User: The target is a type II toxin-antitoxin system RelE/ParE family toxin: MNWGEVELEPEVVEWFDSLGQDDQETVIFYVDLLAERGVLLDEPYTRQLDGKLRELRFYLSREAVRITYWIASGRRIILLTVFRKHRMRETAEIDRAVRAMKRCAAEAHTVEEEEIHG

The starting antibody Fv is: VH: QVQLQQSGPRLVRPSQTLSLTCAISGDSITNRNRFWSWIRQSPSRGLEWLGRTYYYERWFDDYAVSVKSRITVNPDTSRNQFTLQLNSVTPEDTALYYCARVLPNWDTGSQTIDYWGQGTLVTVSS VL: QSALTQPASVSGSPGQSITISCTGTSSDIGGYDLVSWYQQHPDKAPKVLLYEVSKRYSGVSSRFSGSKSGNTASLTISGLQAEDQADYHCSSASSIEAFVFGGGTKLTVL

Folding the sequences together gives this model.
């Protein structure tokens, strides 16, 4: 039984489609874990970045990966951006993800993007 | 004290499968925050990471591109050990093989190899 | 061939400082602050000295220090001692592989 439902922004979809099958299976596992546990999935696997902005943290074979997300009304888990962790703080990536979250929130009022409150 | 004890044959014929075992003491193979890896060393290639297995709610495997089509790393939780199987070996697979514990740092993305097995010199020869 | 370039050998006298270089590209050392250094005595497995460029692993002497500039990382051993005679390997994260390693440097203590 899932806590919420996951939606992927185009950047995340394109990145996911670029992965080999084994890497895709790993990403699906962590995304499904986030959907299952929601706000209860805590460190080390998630971390709050700025306000409602959060990140999902995991490793693929070659790299530490971060998927930024926020939780919109109706338990909608929206995956915003993806980046590789090269150093302790990735300020430019955090700023980019904040802008993506604000754009996503502004678009949430369109009929095509507001389906279900669960 | 953490120790990694290796075992397995030292001579393998070309086209056969290389199989090695790493037994863990002082730690558990199911502890999160541990990657269990195989690394090999040869004069021509130096140190070379081959692959890993680790546990987080389920088992994950990751393999180096150069061997991905031929390698399997398997955990054995009942014996607290993990194995390397490398199929279709050639003389270029002759190397000193190490198992290793790797500690990931989730804040930085670093991976530190902090314990190594004693090493097994495997010769691939007809 | 090794992905990272190290000098094949270096030497120094007891009490001196020596530096071992490790050069890669923007796809590994230049792009990541995740360089590690390992010491390997003859017939023994490597052991970790430094990680994340300059952080010492638990129990490692402060005589070992690390730095990075551009695509080149450096290990410096100060106050050189006879037991420092060993092979030294660098490693880094990479856009291609989980670990890339240097070819190793044999340090001789004269």
């Amino acid at each position: 039984m899932n806590w919420g439902e996951v939606e992927l922004e185009p950047e995340v979809v394109e990145w996911f489609d670029s992965l080999g099958q084994d890497d895709q299976e790993t990403v699906i596992f962590y995304v499904d874990l986030l959907a299952e546990r929601g706000v209860l999935l805590d460190e080390p696997y998630t971390r709050q970045l700025d306000g409602k902005l959060r990140e999902l943290r995991f490793y693929l074979s070659r790299e530490a990966v971060r998927i930024t997300y926020w939780i919109a009304s109706g338990r909608r888990i929206i995956l915003l951006t993806v980046f590789r962790k090269h150093r302790m703080r990735e300020t430019a990536e955090i700023d980019r993800a904040v802008r993506a979250m604000k754009r996503c929130a502004a678009e949430a009022h369109t009929v095509e993007e507001e389906e279900i409150h669960g | 004290q953490v120790q990694l004890q290796q075992s397995g044959p030292r001579l393998v014929r070309p086209s056969q499968t290389l199989s090695l075992t790493c037994a863990i003491s002082g730690d558990s193979i199911t502890n999160r925050n541990r990657f269990w890896s195989w690394i090999r060393q040869s004069p021509s290639r130096g140190l070379e990471w081959l692959g890993r297995t680790y546990y987080y709610e389920r088992w994950f495997d990751d393999y180096a591109v150069s061997v991905k089509s031929r390698i399997t790393v398997n955990p054995d939780t009942s014996r607290n050990q993990f194995t390397l199987q490398l199929n279709s070996v050639t003389p270029e697979d002759t190397a000193l093989y190490y198992c290793a514990r790797v500690l990931p740092n989730w804040d930085t993305g670093s991976q530190t190899i902090d314990y190594w097995g004693q090493g097994t010199l495997v010769t691939v020869s007809s | 061939q090794s992905a990272l370039t190290q000098p094949a050998s270096v030497s120094g006298s007891p009490g001196q400082s020596i530096t071992i270089s490790c050069t890669g590209t923007s796809s590994d050392i230049g792009g990541y602050d995740l360089v590690s250094w390992y010491q390997q005595h003859p017939d023994k497995a490597p052991k970790v000295l430094l990680y994340e460029v300059s952080k010492r692993y638990s129990g490692v002497s402060s005589r070992f220090s690390g730095s990075k500039s551009g695509n080149t990382a450096s290990l410096t051993i100060s106050g050189l001692q006879a037991e420092d005679q060993a092979d030294y390997h660098c490693s880094s994260a990479s856009s291609i592989e989980a670990f890339v390693f240097g070819g190793g440097t044999k340090l001789t203590v004269l």

Where is the site?

Model: It spans the toxin's helical residues Phe29, Tyr30 and Arg37, a loop at Pro44 and Tyr45, strand residues Arg47, Arg57 and Tyr59, the Arg62 loop, and a basic stretch from Lys85 to Met88. All structures and outcomes here come from computation rather than experiment. Numbering is sequential along each chain. Antibody residues are marked VH or VL, and unmarked ones are the toxin's.

User: VH Phe35 rests against Tyr59. What does VH Phe35Arg do?

Model: The mutant underperforms the starting design in silico. No reliable pose emerges, but a charge may be unwelcome beside that ring.

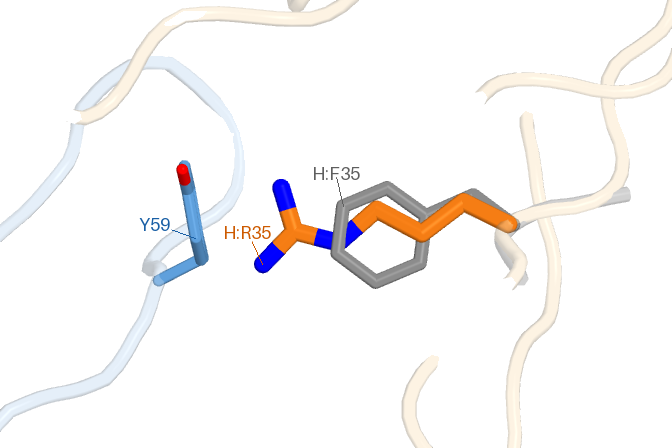
VH Phe35Arg, overlaid on the earlier pose near Tyr59, with the old side chain gray, the new one orange and the toxin's residue blue. In every panel, a dashed line is a polar contact in that particular model; the text goes by what most predictions agree on, which may be fewer bonds.

User: VH Pro104 also lies against Tyr59. What about VH Pro104Asp?

Model: It is expected to be a weaker binder than the start. Its placement is uncertain, though this position may prefer a nonpolar side chain.

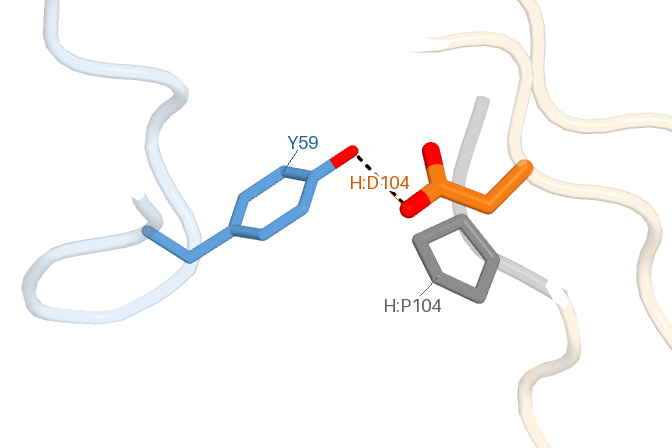
VH Pro104Asp beside the toxin's Tyr59.

User: And VL Leu34Tyr, where leucine just grazes Lys85 and His86?

Model: This mutant far outperforms the start in silico and becomes the current lead. Tyrosine packs against Lys85, His86 and Arg87 and hydrogen-bonds to the Arg87 backbone. A side chain with a polar tip probably suits this basic stretch better than leucine.

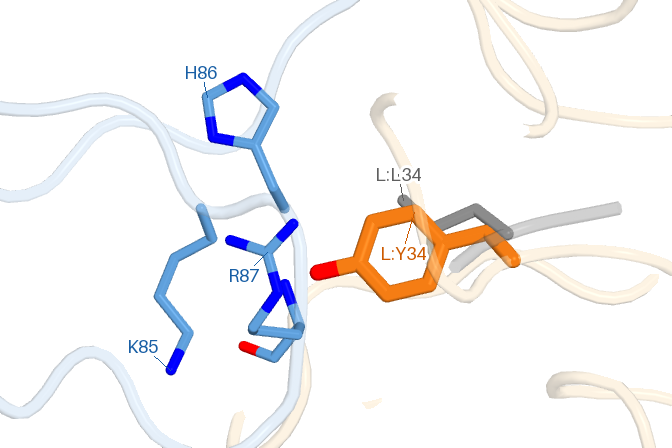
VL Leu34Tyr with the toxin's Lys85, His86 and Arg87.

User: VH Arg32 contacts Pro44 and hydrogen-bonds to Tyr45. How does VH Arg32Ile fare?

Model: It is expected to be a much weaker binder than the current lead. Isoleucine makes no lasting contact, and the antibody sits differently. The short, branched side chain probably cannot reach the loop.

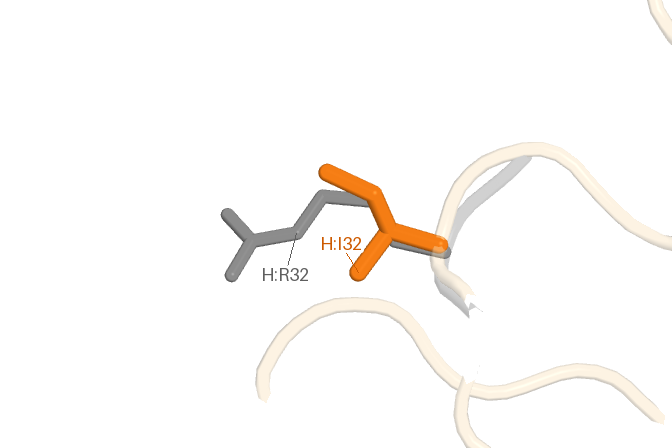
VH Arg32Ile, with the earlier antibody overlaid on the new pose and no toxin residue near enough to draw.

User: VL Ser95 has no consistent contact. What happens with VL Ser95Lys?

Model: Predicted binding is about the same, so the current lead stays. Lysine only brushes Glu63, apparently too lightly for the opposite charges to matter.

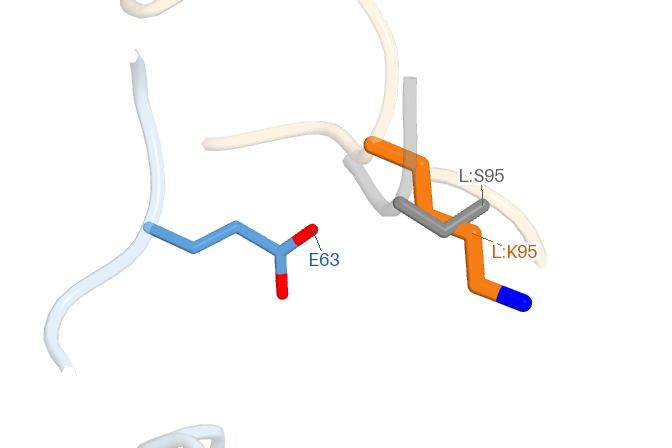
VL Ser95Lys near the toxin's Glu63.

User: The VL Gly31 backbone hydrogen-bonds to Arg87. What about VL Gly31Thr?

Model: In silico, it underperforms by a wide margin. Threonine contacts His86 and VL Tyr34 gains a hydrogen bond to the Lys85 backbone, but Arg87 loses both the glycine's bond and its packing with VL Asp33. A side chain here may distort the antibody loop.

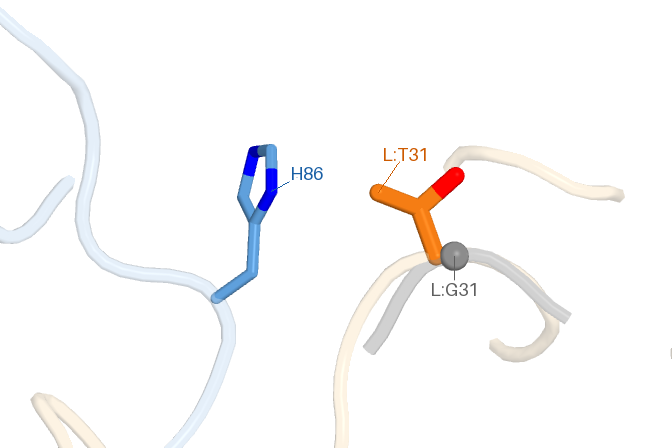
VL Gly31Thr beside the toxin's His86.

User: And VL Ala98Pro, where alanine skims Arg62?

Model: It performs much like the current lead in silico and is not kept. Proline sits more fully against Arg62, with no evident benefit.

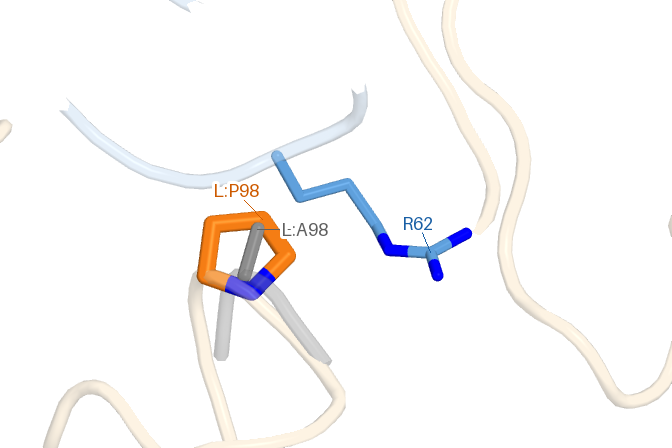
VL Ala98Pro beside the toxin's Arg62.

User: VH Glu57 touches Phe29, Leu33 and Tyr45, with a salt bridge to Arg37 and a hydrogen bond to Tyr45. What does VH Glu57Phe do?

Model: A much weaker binder is expected. The ring contacts all four residues plus Leu41, but both polar bonds vanish. VH Phe60 also leaves Thr26, while VH Arg32 gains a bond to the Glu43 backbone. Extra packing seemingly cannot replace the carboxylate.

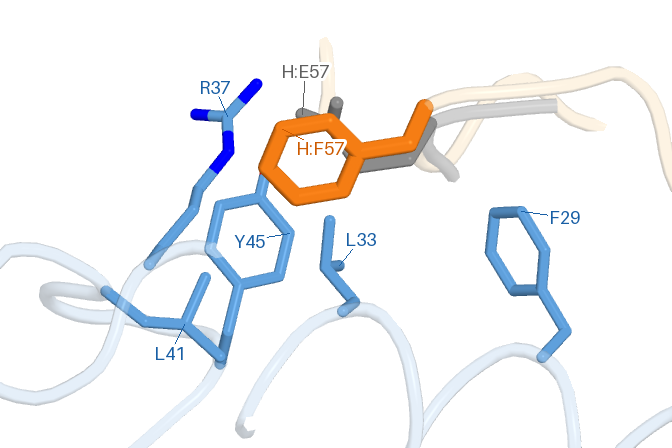
VH Glu57Phe among the toxin's Phe29, Leu33, Arg37, Leu41 and Tyr45.

User: What about VL Gly31Lys, at the glycine whose backbone bonds to Arg87?

Model: It greatly underperforms in silico, with no dependable pose. As with threonine, a side chain may not fit, and the basic neighbors could also repel lysine.

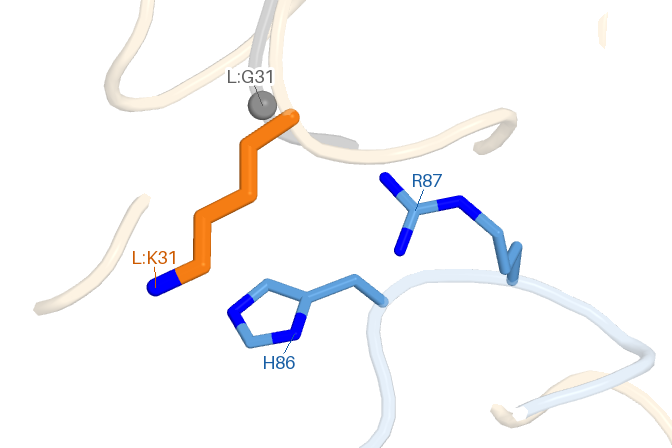
VL Gly31Lys, overlaid on the earlier pose near the toxin's His86 and Arg87.

User: VH Tyr56 packs against Tyr30, Pro44, Tyr45 and Phe58, and hydrogen-bonds to Tyr30 and the Pro44 and Arg57 backbones. How does VH Tyr56Gln compare?

Model: It is expected to be a stronger binder and joins VL Leu34Tyr in the current lead. Glutamine hydrogen-bonds to Tyr30 and touches Tyr45, while VH Arg32 nears the like-charged Arg37. These sparser contacts do not explain the gain.

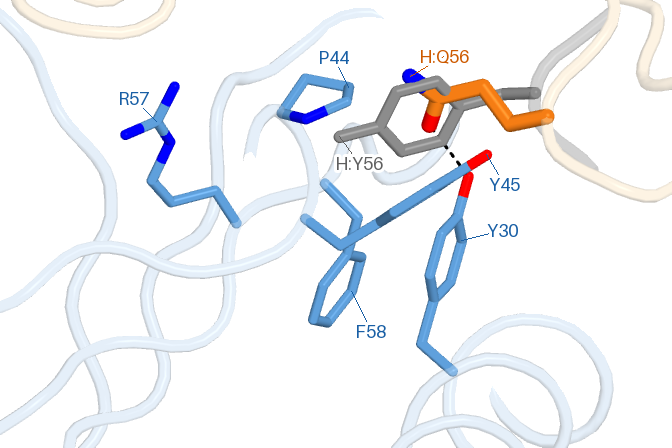
VH Tyr56Gln among the toxin's Tyr30, Pro44, Tyr45, Arg57 and Phe58.

User: The VL Ile96 backbone hydrogen-bonds to Arg62. What does VL Ile96Tyr change?

Model: Predicted binding hardly moves, and isoleucine stays. Tyrosine merely grazes Arg62, suggesting that the bond is dispensable.

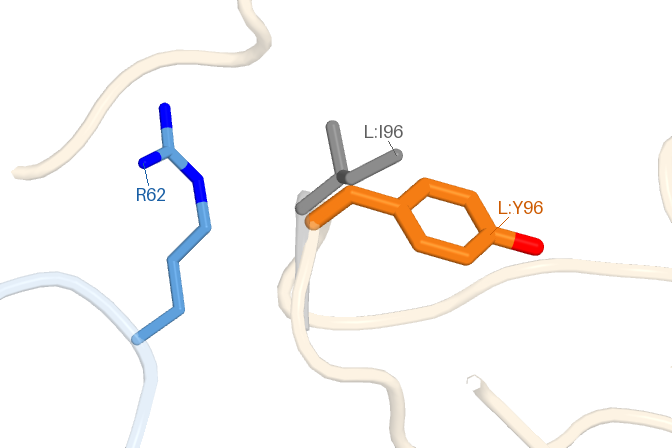
VL Ile96Tyr near the toxin's Arg62.

User: VL Tyr34 contacts His86 and Arg87, bonding to the latter's backbone, and VL Glu97 brushes Arg62. What about VL Tyr34Glu with VL Glu97Gln?

Model: The pair roughly ties the current lead in silico and is not adopted. Glutamate only skims Lys85, and glutamine Arg62. Backbone bonds from VL Asp33 to His86 and VL Ile96 to Arg62 disappear, while VH Asp62 gains a hydrogen bond to Ser61. Attraction to the basic stretch might offset the lost ring, but the two mutations' effects cannot be separated.

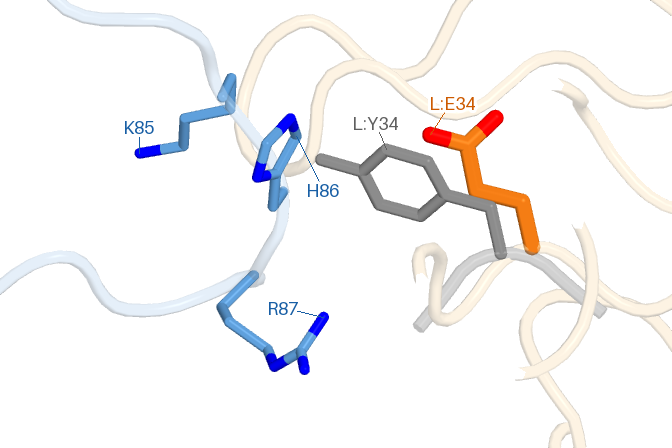
VL Tyr34Glu with the toxin's Lys85, His86 and Arg87.

User: VH Gln56 bonds to Tyr30 and touches Tyr45, while VL Asp33 has a backbone bond to His86 and a salt bridge to Arg87. What about VH Gln56Phe with VL Asp33Glu?

Model: This mutant is expected to be a far weaker binder. Phenylalanine lies against Tyr30, Pro44 and Tyr45, and glutamate against Arg87, but all three polar bonds go, and VH Glu57 loses Leu33. Either mutation could be responsible.

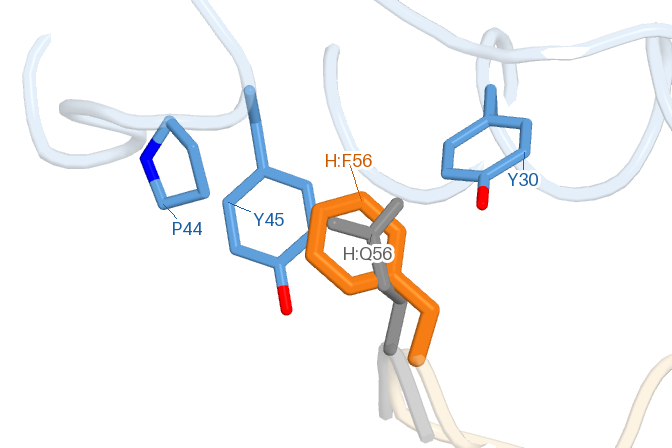
VH Gln56Phe with the toxin's Tyr30, Pro44 and Tyr45.

User: VH Asp107 forms salt bridges with Arg47 and Arg57, and its backbone bonds to Lys85. How does VH Asp107Trp do?

Model: It underperforms in silico. Tryptophan leans on Arg47 and keeps the backbone bond, so losing both salt bridges is the likely cost.

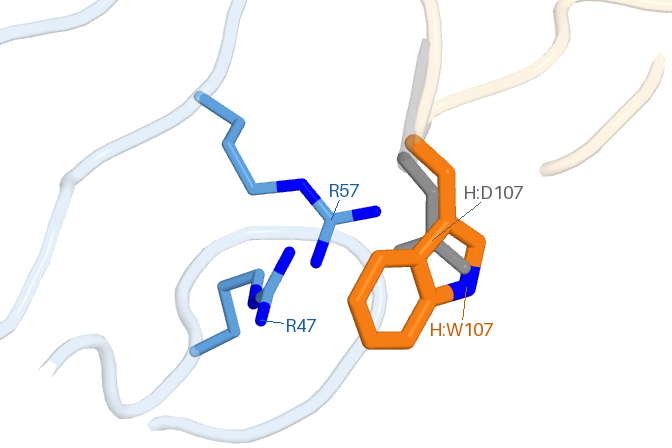
VH Asp107Trp with the toxin's Arg47 and Arg57.

User: In the current lead, VH Pro104 grazes Tyr59 and VH Gln111 packs against it. What about VH Pro104Val with VH Gln111Glu?

Model: The pair outperforms the current lead in silico, and both are carried forward. Valine still only grazes Tyr59, whereas glutamate keeps the packing and adds a hydrogen bond as VH Gly109 loses its own to that residue. VH Gln56 trades its Tyr30 bond for packing, VH Glu57 gains a backbone bond to Tyr45, and VH Asp107 nears the like-charged Glu43. The new Tyr59 bond may help, but neither mutation appears alone.

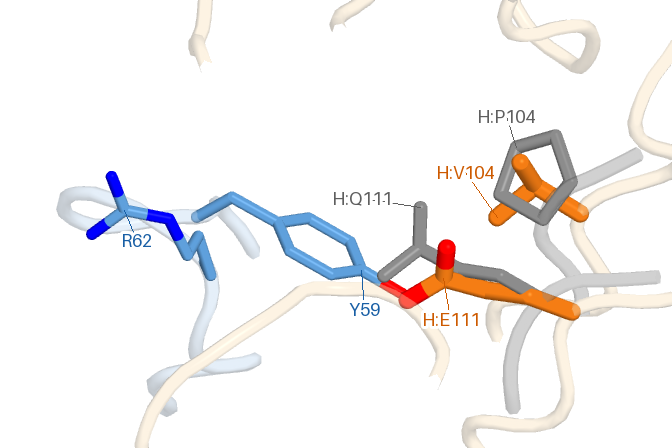
VH Gln111Glu and VH Pro104Val with the toxin's Tyr59 and Arg62.

User: VH Arg32 now rests on Pro44 and Tyr45. What does VH Arg32Lys do?

Model: Comparable binding is expected, so arginine stays. Lysine keeps both contacts, though VH Arg52 loses its bond to the Ser61 backbone. Unlike isoleucine, either long, basic side chain seems to serve.

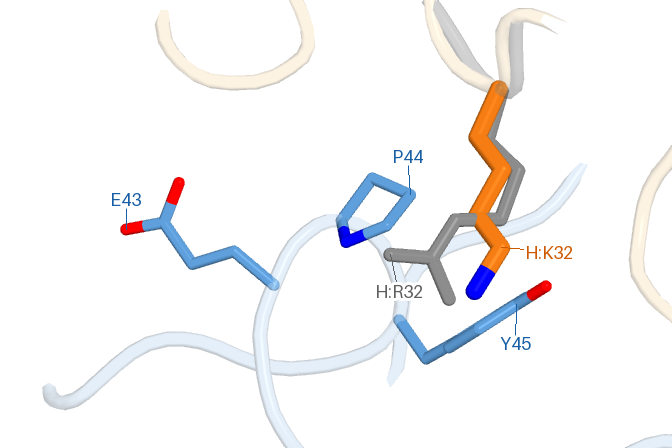
VH Arg32Lys with the toxin's Glu43, Pro44 and Tyr45.

User: And VH Phe35Met, replacing the ring that lies against Tyr59?

Model: It comes out about level in silico and is not kept. Methionine still packs against Tyr59, while VH Arg52 loses its Ser61 bond and VL Lys68 nears the like-charged Arg87. Given the arginine result, nonpolar character probably matters more here than aromaticity.

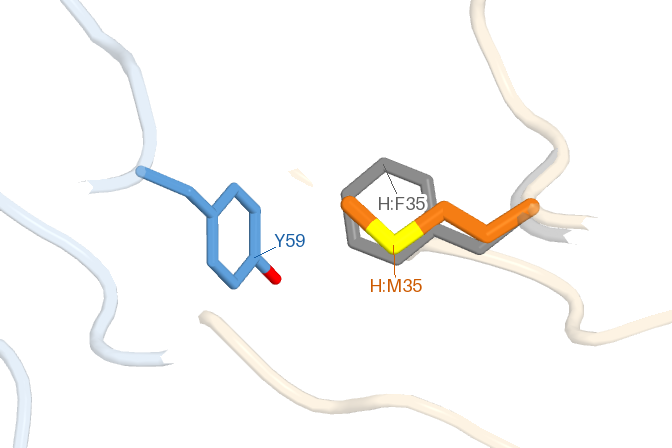
VH Phe35Met beside the toxin's Tyr59.

User: Which design is best overall?

Model: The one with VL Leu34Tyr, VH Tyr56Gln, VH Pro104Val and VH Gln111Glu. Its interface is confidently modelled, and it is expected to be a much stronger binder than the start.

Its sequence is: VH: QVQLQQSGPRLVRPSQTLSLTCAISGDSITNRNRFWSWIRQSPSRGLEWLGRTYYQERWFDDYAVSVKSRITVNPDTSRNQFTLQLNSVTPEDTALYYCARVLVNWDTGSETIDYWGQGTLVTVSS VL: QSALTQPASVSGSPGQSITISCTGTSSDIGGYDYVSWYQQHPDKAPKVLLYEVSKRYSGVSSRFSGSKSGNTASLTISGLQAEDQADYHCSSASSIEAFVFGGGTKLTVL

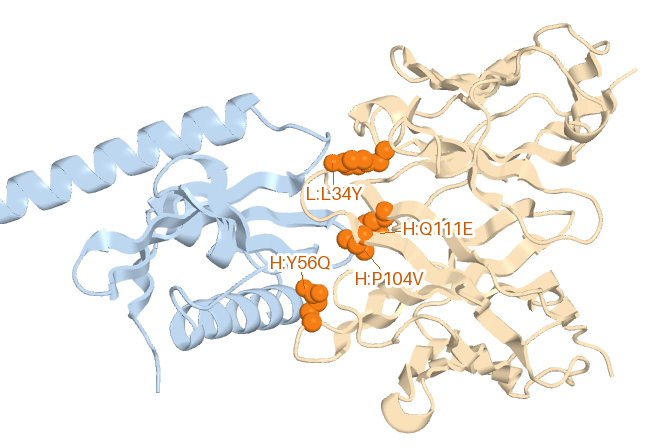
The whole complex, with the toxin pale blue, the antibody pale orange and side chains that differ from the start as orange spheres.

User: What does this target want from a binder?

Model: The predictions favor acidic residues facing its arginines: VH Glu57 at Arg37, VH Asp107 at Arg47 and Arg57, and probably VL Asp33 at Arg87. Around Tyr59, they favor phenylalanine or methionine at VH 35, and VH Val104 paired with VH Glu111. VH Trp106 and VH Phe60 supply aromatic packing, though neither is varied. Elsewhere they prefer a long, basic residue at VH 32, glutamine over tyrosine at VH 56, tyrosine over leucine at VL 34, and glycine at VL 31.

They disfavor swapping the salt-bridging acids for aromatics, adding a side chain at VL 31, and placing isoleucine at VH 32, arginine at VH 35 or aspartate at VH 104. The mutations at VL 95 to 98 make little predicted difference.